# Substitutions in an antibody Fv directed at a molybdopterin synthase sulfur carrier

The surface covered by the binder lay on the sulfur carrier subunit of molybdopterin synthase from Prochlorococcus marinus. It comprised one face of a helix, a loop running into a strand, a neighbouring loop and the C-terminal tail. The binder was an antibody Fv, and each variant was compared with the best design so far, termed the baseline. All structures and binding outcomes described here were computed rather than measured.

Target sequence: MKNNTSQIKVLLFAELSEKYGWDEKYLSLDLIEDKKAKSILKHININVAHQSIIVAINKEISSLEATVKDNDEVAFMPIFTGG

Starting design: VH: EVQLVESGGGLVQPGGSLRLSCAASGFTSSDSLDNWVRQAPGKGLEWVGEIFTIANVSTTHYAESVKGRFTISRDDSKNSLYLQMNSLKTEDTAVYYCARIPITYTGGRFKLSHDMPWGQGTTVTVSS VL: DIVMTQTPLSLSVTPGQPASISCKSSQSLQHYDDNNYLNWVLQKPGQSPQRLIYEASNRDSGVPDRFSGSGSGTDFTLKISRVEAEDVGVYYCMQHKNYLTFGQGTKLEIK

This is the structural model for those sequences.
């Protein structure tokens, strides 16, 4: 791993932040082999249904299948299912 | 009340194309999780694919059996969901159902409706 | 892909007797909030499918309380405490944690 390796900022919102006990972390993008947003969730061990989560990349709503680039800000927001 | 009506089914030869429509009334959400599901004669329910739309960003996913041949789209001006079926095979013979789940934005949160309205189905027969 | 396995595939039940249907998933359906993304769906003869149970154990509006769902993770059960004639049809479990996958269906008939 190079000293100036790819890095992303990961944000958790709402119930996700409360459940997992953090709201912001930096990750090396090299740890995410396919560079997809959904694989970040797997790497940080967030157990969420794909149809119950929204991803925003650099403050724009995107797809979990989207490719993430160096210095991206990746935010995960849950879709609330309670009545 | 929400009503979904599928249409566009019929008889088509193998290799042909068909477009199914799912017209909604009483469905006003611009954000939704929408699905096509099918049932071959005498068989169980099989998922075909989805279109998931939040803030005008749509993402589609398809069952492996239809990937590359079927395309899901929506037209909000007509309050309709579509399934474009190309390169049809005899195993695509089925009743096709649409199911649409609204997503609302309330209190700073996206909320998935507990309701999952289904249409009555439209029959597709692929036969020589 | 998440594979859903139902047992039995067919039931023949005397009216008033209980029925039980098992559904097993190849992966855990449990979510971070401990909810399970598992539904039960009934298709009565000649009708469209209708959901009975959502999130493993919650009855949809208008579903009689003789229907109950239980289980978590990979093992789920639908029980009918007293089967009635209008309960005939095919019962499916359906997961929605990773797209949608249905069990094979269980056909319930009255003896």
């Amino acid at each position: 791993m190079k000293n100036n390796t790819s890095q992303i900022k990961v944000l958790l919102f709402a119930e996700l932040s409360e459940k997992y006990g953090w709201d912001e972390k930096y990750l090396s993008l090299d740890l995410i082999e396919d560079k997809k947003a959904k694989s970040i969730l797997k790497h940080i061990n967030i157990n969420v249904a794909h149809q119950s989560i929204i991803v925003a990349i650099n403050k724009e709503i995107s797809s979990l299948e989207a490719t993430v680039k160096d210095n991206d800000e990746v935010a995960f927001m849950p879709i609330f299912t309670g009545g | 009340e929400v009503q979904l009506v599928e249409s566009g089914g019929g008889l088509v030869q193998p290799g042909g194309s068909l477009r199914l429509s799912c017209a909604a009334s009483g469905f006003t959400s611009s954000d939704s999780l929408d699905n096509w599901v099918r049932q071959a004669p005498g068989k169980g329910l099989e998922w075909v694919g989805e279109i998931f739309t939040i803030a005008n960003v749509s993402t589609t996913h398809y069952a492996e059996s239809v990937k590359g041949r079927f395309t899901i789209s929506r037209d909000d001006s007509k309050n309709s969901l579509y399934l474009q079926m190309n390169s049809l095979k005899t195993e695509d013979t089925a009743v096709y159902y649409c199911a649409r789940i609204p997503i609302t934005y309330t209190g700073g949160r996206f909320k998935l409706s507990h309701d999952m309205p289904w249409g009555q189905g439209t029959t597709v027969t692929v036969s020589s | 892909d998440i594979v859903m396995t139902q047992t039995p595939l067919s039931l023949s039940v005397t009216p008033g007797q209980p029925a039980s249907i098992s559904c097993k998933s190849s992966q855990s359906l449990q979510h971070y909030d401990d909810n399970n993304y598992l539904n039960w769906v009934l298709q009565k003869p000649g009708q469209s499918p209708q959901r009975l149970i959502y999130e493993a154990s919650n009855r949809d509006s208008g579903v009689p309380d003789r229907f109950s769902g239980s289980g978590s993770g990979t093992d789920f059960t639908l029980k009918i405490s007293r089967v009635e004639a209008e309960d005939v049809g095919v019962y499916y479990c359906m997961q929605h944690k990773n797209y949608l996958t249905f069990g094979q269906g269980t056909k319930l008939e009255i003896k």

Residues are numbered sequentially along each chain, without an antibody numbering scheme.

## Tyrosine in place of light-chain Lys97

Light-chain Lys97 hydrogen-bonded to target Asn47, rested against Ala49 and paired with the backbone of His50. Engineered into the starting design, tyrosine tightened predicted binding, and the variant became the baseline. It gave up the Asn47 bond but kept the other contacts, and it both packed against target Val48 and hydrogen-bonded to its backbone. Light-chain Asn98 and Tyr99 gained bonds to target His50 and Glu65, respectively, suggesting that the ring seated their loop better.

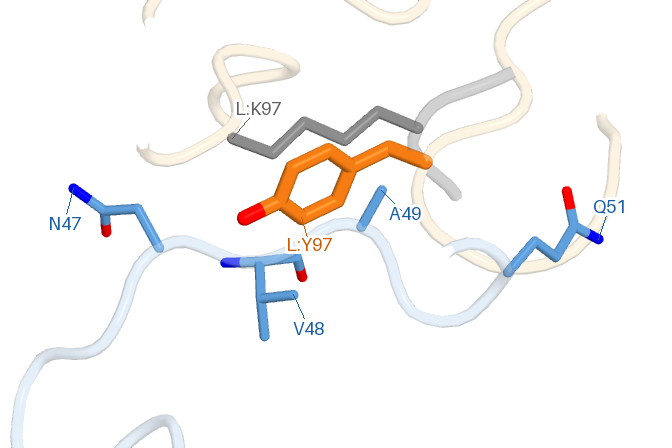
Tyrosine (orange) in place of light-chain Lys97 (gray), with target Asn47, Val48, Ala49 and Gln51 in blue. Each close-up shows one of several predicted models, with close polar atoms joined by dashes; the discussion ignores those that don't recur across predictions.

## Valine in place of heavy-chain His114 and leucine in place of light-chain Tyr32

Heavy-chain His114 bonded to the target backbone at Thr81 and Gly83. Light-chain Tyr32 lay across target Glu15, Leu16, Lys19 and Tyr20 in the helix, and Asn47 and Val48 in the loop. Considered together, the substitutions worsened predicted binding and were set aside. Valine only packed against target Thr81, while leucine reached Phe80 but lost Glu15, Tyr20 and Asn47. Reduced cover of the helix was a plausible cause, although neither substitution was isolated.

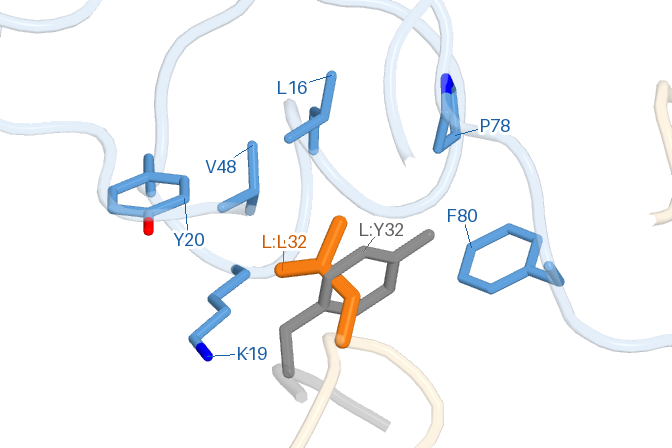
Leucine in place of light-chain Tyr32 near target Leu16, Lys19, Val48 and Phe80, with the old binder laid onto the new pose.

## Threonine in place of heavy-chain His114

This trial changed only the histidine that bonded to the target's tail. With threonine there, predicted affinity held steady, and the baseline stood. Threonine merely grazed target Gly82, so the histidine's bonds were probably worth little, or were offset by new packing of light-chain Tyr99 against target His50 and Glu65.

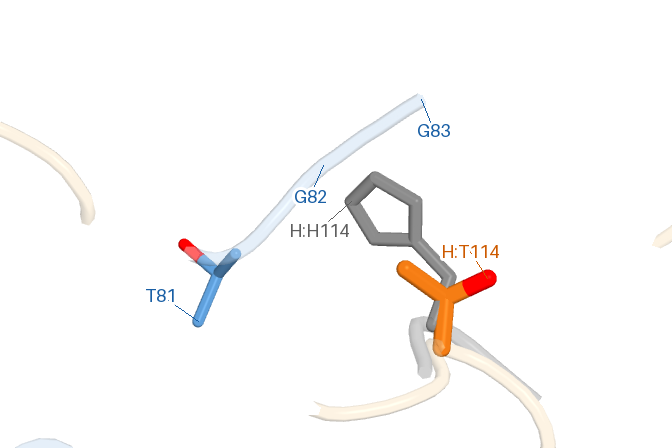
Threonine in place of heavy-chain His114, beside target Thr81, Gly82 and Gly83.

## Lysine in place of heavy-chain Phe52

Heavy-chain Phe52 made a hydrophobic contact with target Ile79. The predicted effect of lysine was an improvement, and it was carried forward. The new side chain hydrogen-bonded to the target backbone at His50 and Ile53. Backbone carbonyls can accept hydrogen bonds from an ammonium group, so lysine probably satisfied polar atoms that a phenyl ring could not.

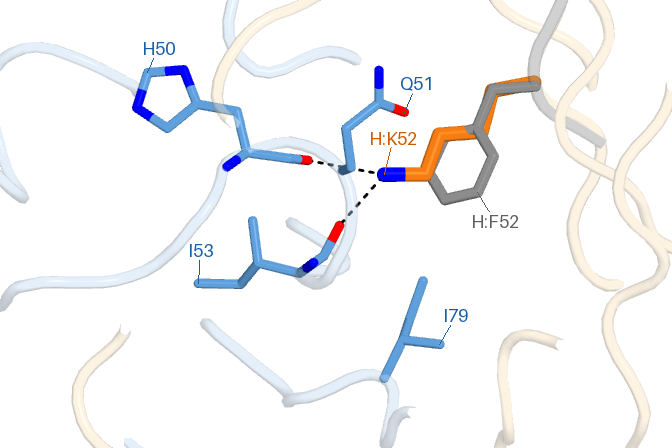
Lysine in place of heavy-chain Phe52, with target His50, Gln51, Ile53 and Ile79.

## Glutamine in place of heavy-chain Arg109

In this baseline, heavy-chain Arg109 leaned on target Phe80. The computed verdict on glutamine was neutral, and arginine stayed. Glutamine met the same ring, which suggested that this packing needed no positive charge.

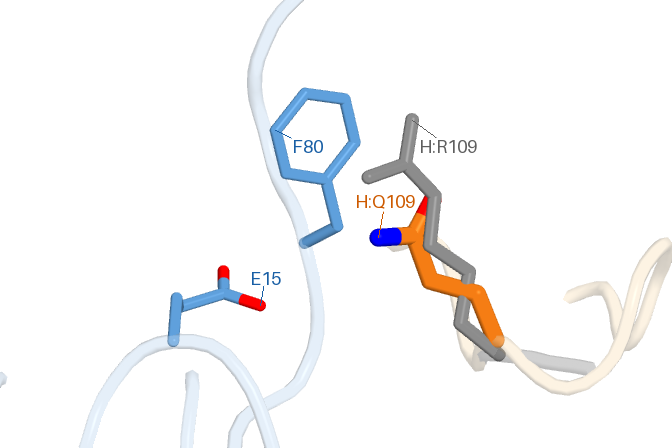
Glutamine in place of heavy-chain Arg109, with target Glu15 and Phe80.

## Tyrosine in place of heavy-chain Phe110

Heavy-chain Phe110 sat against target Ile54 and Ile79, with its backbone bonded to that of Phe80. Introduced into the baseline, tyrosine produced no net change in predicted binding and was not kept. These contacts all persisted, and the added hydroxyl apparently found no useful partner.

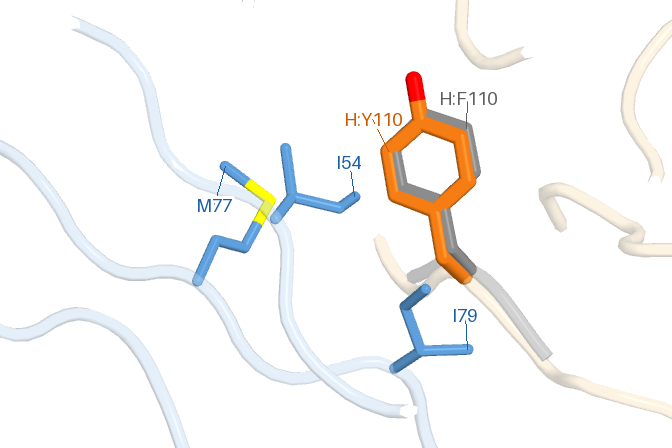
Tyrosine in place of heavy-chain Phe110, with target Ile54, Met77 and Ile79.

## Arginine and leucine in place of heavy-chain Leu112 and His114, with asparagine and phenylalanine in place of light-chain Tyr32 and Tyr37

Heavy-chain Leu112 paired with the backbone of target Phe80, and heavy-chain His114 now only brushed the tail. Light-chain Tyr32 spanned the helix and loop, while light-chain Tyr37 touched target Ala49 and bonded to Ser52. Engineered in together, the substitutions loosened predicted binding and were dropped.

Arginine kept the backbone pairing, and leucine met target Gly82. Phenylalanine lost the hydrogen bond to target Ser52, and asparagine retained only Lys19 and the backbone bond to Asn47. The small amide's poor cover of the helix was a likely contributor, though the effects could not be separated.

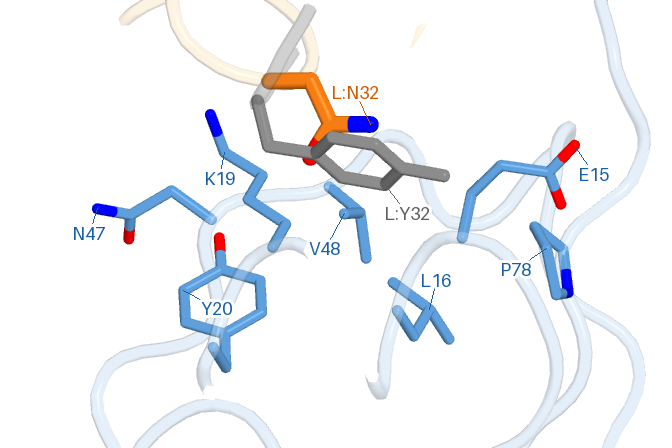
Asparagine in place of light-chain Tyr32, with target Glu15, Leu16, Lys19, Tyr20 and Asn47.

## Leucine in place of heavy-chain Phe110

This substitution removed the ring that rested on target Ile54 and Ile79. Leucine tended to leave predicted binding alone and was not adopted. It lost both packing contacts but kept the backbone bond to target Phe80, while heavy-chain Ile103 took up contact with target Ile79. Backbone pairing may therefore have mattered more here than the ring.

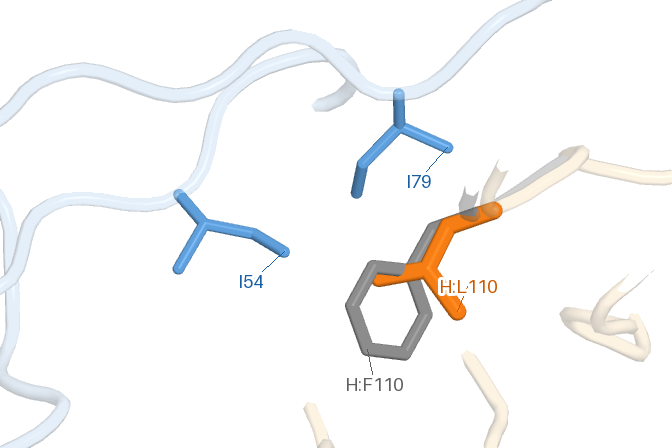
Leucine in place of heavy-chain Phe110, with target Ile54 and Ile79.

## Threonine in place of heavy-chain His114 and phenylalanine in place of light-chain Tyr32

The histidine skimmed target Gly82 and Gly83, and the tyrosine covered the helix and adjoining loop. Modified through this pair, the binder held steady in predicted affinity, and the baseline was unchanged. Threonine rested on target Gly82. Phenylalanine preserved the helix contacts and added target Pro78, implying that the ring was more useful than its hydroxyl.

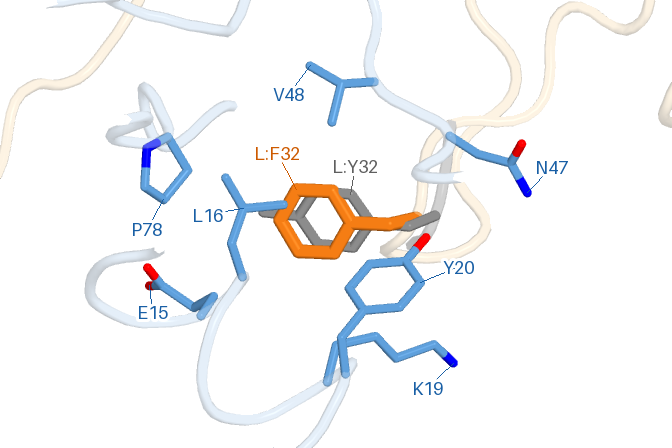
Phenylalanine in place of light-chain Tyr32, with target Glu15, Leu16, Lys19, Tyr20 and Pro78.

## Arginine and serine in place of light-chain Asn35 and His96

Light-chain Asn35 had no consistent contact with the target, and light-chain His96 lay against target Gln51. Judged against the baseline, the pair's predicted effect was an improvement, and both substitutions were retained. Arginine hydrogen-bonded to target Thr81 and serine to Gln51. The long arginine presumably crossed a gap that asparagine could not, while serine turned a packing contact into a polar one. Either or both could have supplied the gain.

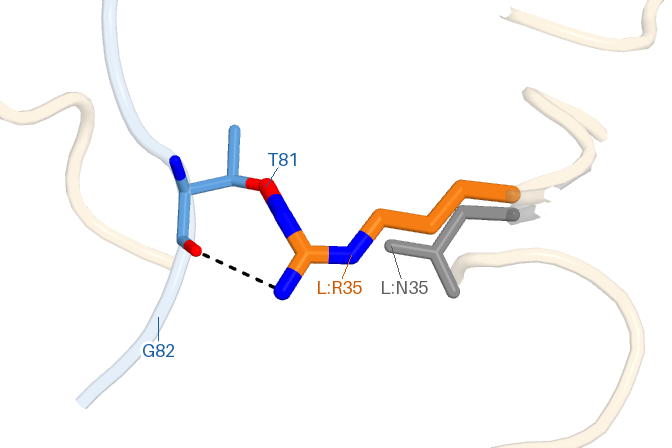
Arginine in place of light-chain Asn35, with target Thr81 and Gly82.

## Tyrosine in place of heavy-chain Val57, with leucine, aspartate and valine in place of light-chain Tyr32, Tyr37 and Tyr97

Heavy-chain Val57 touched target Ile61, and the light-chain tyrosines together gripped the target's helix and the loop from Asn47 to Ser52. The computed verdict was strongly destabilizing for binding, and the variant was discarded. It could not be placed reliably on the target, so its contacts were unknown. Removing several rings from around one loop may have dismantled the site, but no single substitution could be blamed.

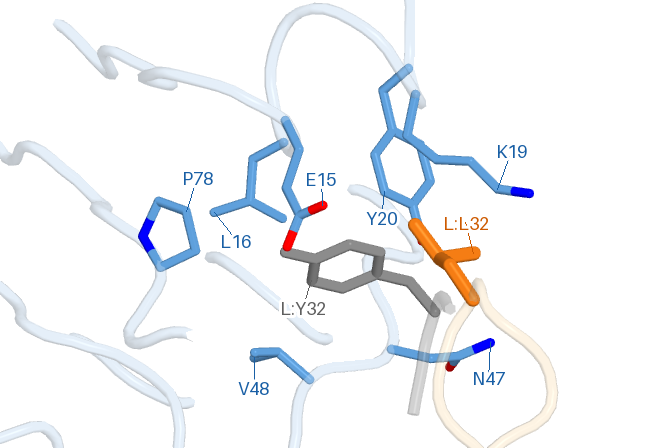
Leucine in place of light-chain Tyr32 near target Leu16, Lys19, Tyr20 and Val48, with the variant laid onto the earlier design's pose.

## Threonine in place of heavy-chain His114, phenylalanines in place of light-chain Tyr32 and Tyr37, and glutamate in place of light-chain Asn98

Heavy-chain His114 here contacted target Thr81 and Gly82. In the light chain, Tyr32 covered the helix, Tyr37 bonded to target Ser52, and Asn98 bonded to target His50. Introduced into the baseline, the set produced a gain in predicted binding and was carried forward whole.

Threonine met target Gly82, light-chain Phe32 reached target Pro78, and light-chain Phe37 lay against target Ala49, Gln51 and Ser52. Glutamate still touched target His50 but lost the hydrogen bond and approached the like-charged Glu65. These contacts did not readily explain the gain, and the substitutions at positions 114 and 32 had earlier been neutral as a pair. The benefit may have arisen at the tail, where heavy-chain Leu112 gained a backbone bond to target Gly82 and light-chain Glu55 bonded to target Thr81.

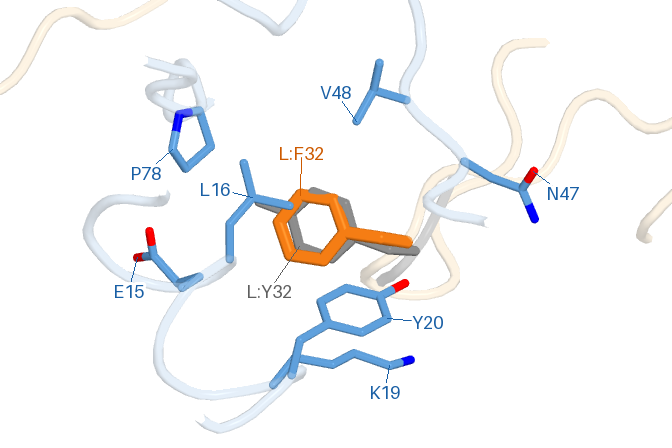
Phenylalanine in place of light-chain Tyr32, among target Leu16, Lys19, Tyr20, Asn47 and Pro78.

## Tyrosine in place of light-chain Gln30

Light-chain Gln30 made only glancing contact with target Asn47. Engineered into the baseline, tyrosine preserved predicted binding and was not retained. It packed against Asn47, but light-chain Phe32 lost its backbone bond to target Lys19, and the two changes may have cancelled.

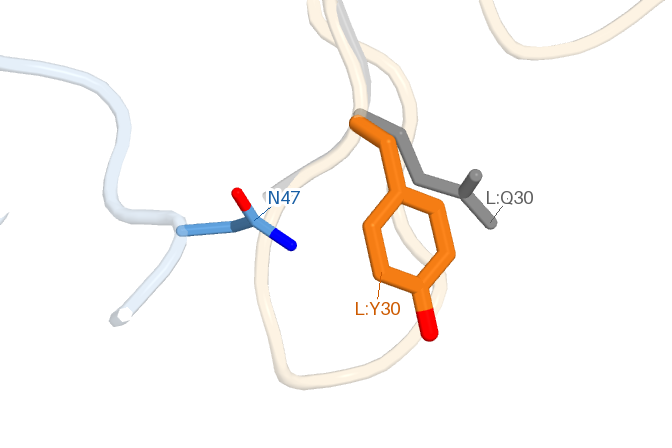
Tyrosine in place of light-chain Gln30, beside target Asn47.

## Leucine in place of light-chain Arg35

Light-chain Arg35 hydrogen-bonded to target Thr81. Considered alone, leucine worsened predicted binding, so arginine remained. Leucine scarcely reached Thr81, and the backbone bond between heavy-chain Leu112 and target Gly82 also disappeared. A long hydrogen-bond donor here probably helped to position the tail for its other partners.

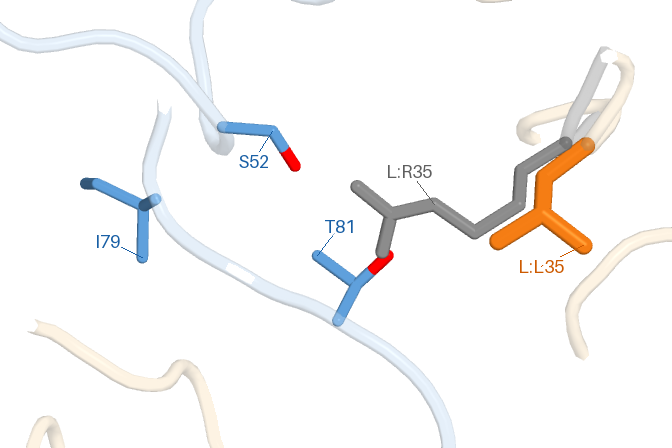
Leucine in place of light-chain Arg35, with target Ser52, Ile79 and Thr81.

## Lysine in place of light-chain His31

Light-chain His31 nestled against target Val48 and Ala49 and bonded to the latter's backbone. When lysine took its place, predicted affinity fell sharply, and the substitution was rejected. Lysine lost these contacts and only brushed target Asn47, while packing on target His50 and Glu65 lapsed elsewhere. The compact imidazole apparently combined shape and hydrogen bonding in a way that a flexible chain could not.

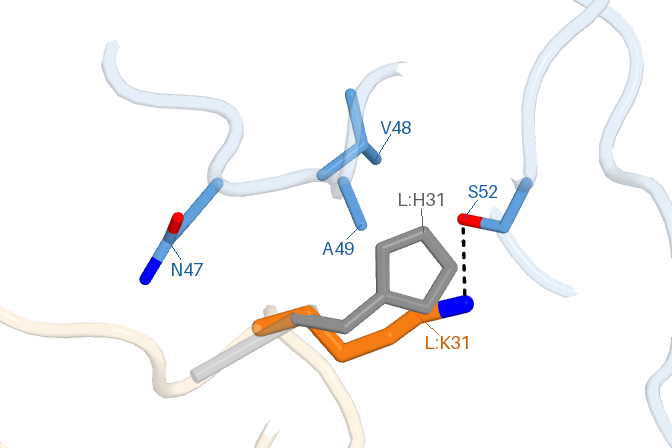
Lysine in place of light-chain His31, with target Asn47, Val48, Ala49 and Ser52.

## Leucine in place of heavy-chain Ile54

Heavy-chain Ile54 lay against the target's own Ile54 and Ile61. The predicted effect of leucine was neutral, and the baseline stood. Both contacts survived, suggesting that this hydrophobic patch tolerated either branching pattern.

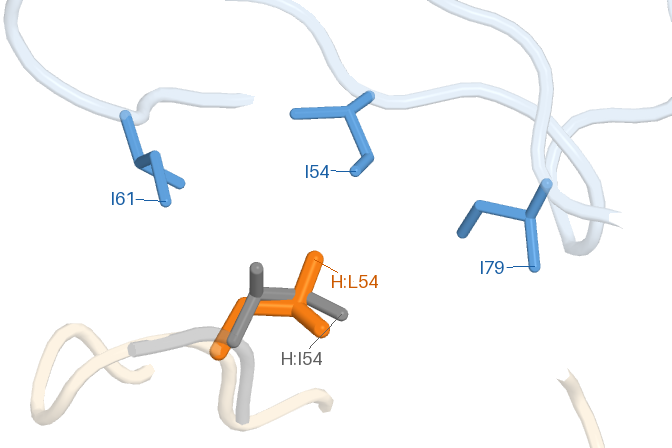
Leucine in place of heavy-chain Ile54, with target Ile54, Ile61 and Ile79.

## Tyrosine in place of heavy-chain Arg109 and serine in place of light-chain Phe32

Heavy-chain Arg109 now formed a salt bridge with target Glu15 and bonded to the backbone of Pro78, while light-chain Phe32 covered the helix. The computed verdict on the pair was destabilizing for binding, and neither was kept. Tyrosine traded the arginine's polar contacts for packing on target Phe80. Serine bonded to target Glu15 but lost most of the ring's packing, and light-chain Asp33 came close to that same acidic residue. Lost packing and a poorer charge balance may both have contributed.

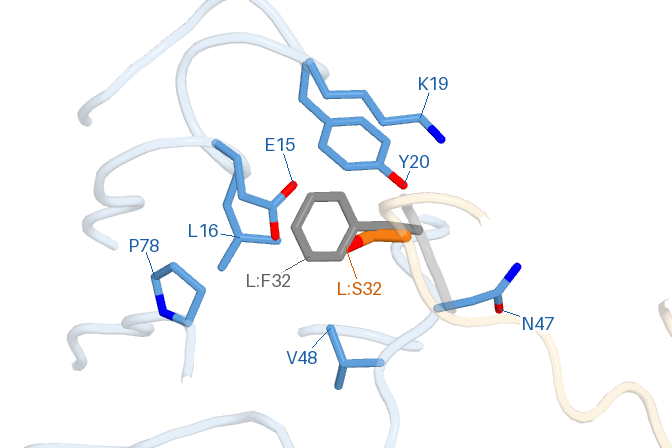
Serine in place of light-chain Phe32, with target Glu15, Leu16, Lys19, Tyr20 and Pro78.

## The best design and the preferences of the target

The variant from the twelfth trial ranked highest, with a confidently modelled interface and far better predicted binding than the start. It carried heavy-chain Lys52 and Thr114, and light-chain Phe32, Arg35, Phe37, Ser96, Tyr97 and Glu98.

Final design: VH: EVQLVESGGGLVQPGGSLRLSCAASGFTSSDSLDNWVRQAPGKGLEWVGEIKTIANVSTTHYAESVKGRFTISRDDSKNSLYLQMNSLKTEDTAVYYCARIPITYTGGRFKLSTDMPWGQGTTVTVSS VL: DIVMTQTPLSLSVTPGQPASISCKSSQSLQHFDDRNFLNWVLQKPGQSPQRLIYEASNRDSGVPDRFSGSGSGTDFTLKISRVEAEDVGVYYCMQSYEYLTFGQGTKLEIK

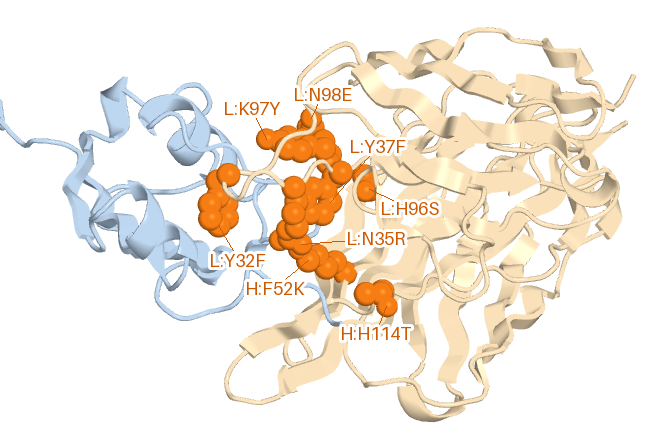
The whole final complex, with the target pale blue, the binder pale orange and the side chains that differ from the start as orange spheres.

The predictions favored rings against the target's helix and its loop around Val48 and Ala49: histidine at light-chain 31, phenylalanine or tyrosine at light-chain 32, and tyrosine at light-chain 97. They also favored long hydrogen-bond donors, namely lysine at heavy-chain 52 for the target backbone at His50 and Ile53, and arginine at light-chain 35 for target Thr81. Light-chain Phe37, Ser96 and Glu98 were supported only in combination. Heavy-chain positions 110 and 112 held the tail through backbone pairing, and heavy-chain 54, 109, 110 and 114 tolerated the single substitutions tried.

The clearest choices to avoid were lysine at light-chain 31 and leucine at light-chain 35. Every variant lacking an aromatic ring at light-chain 32 was also predicted to bind less well, although each carried other substitutions.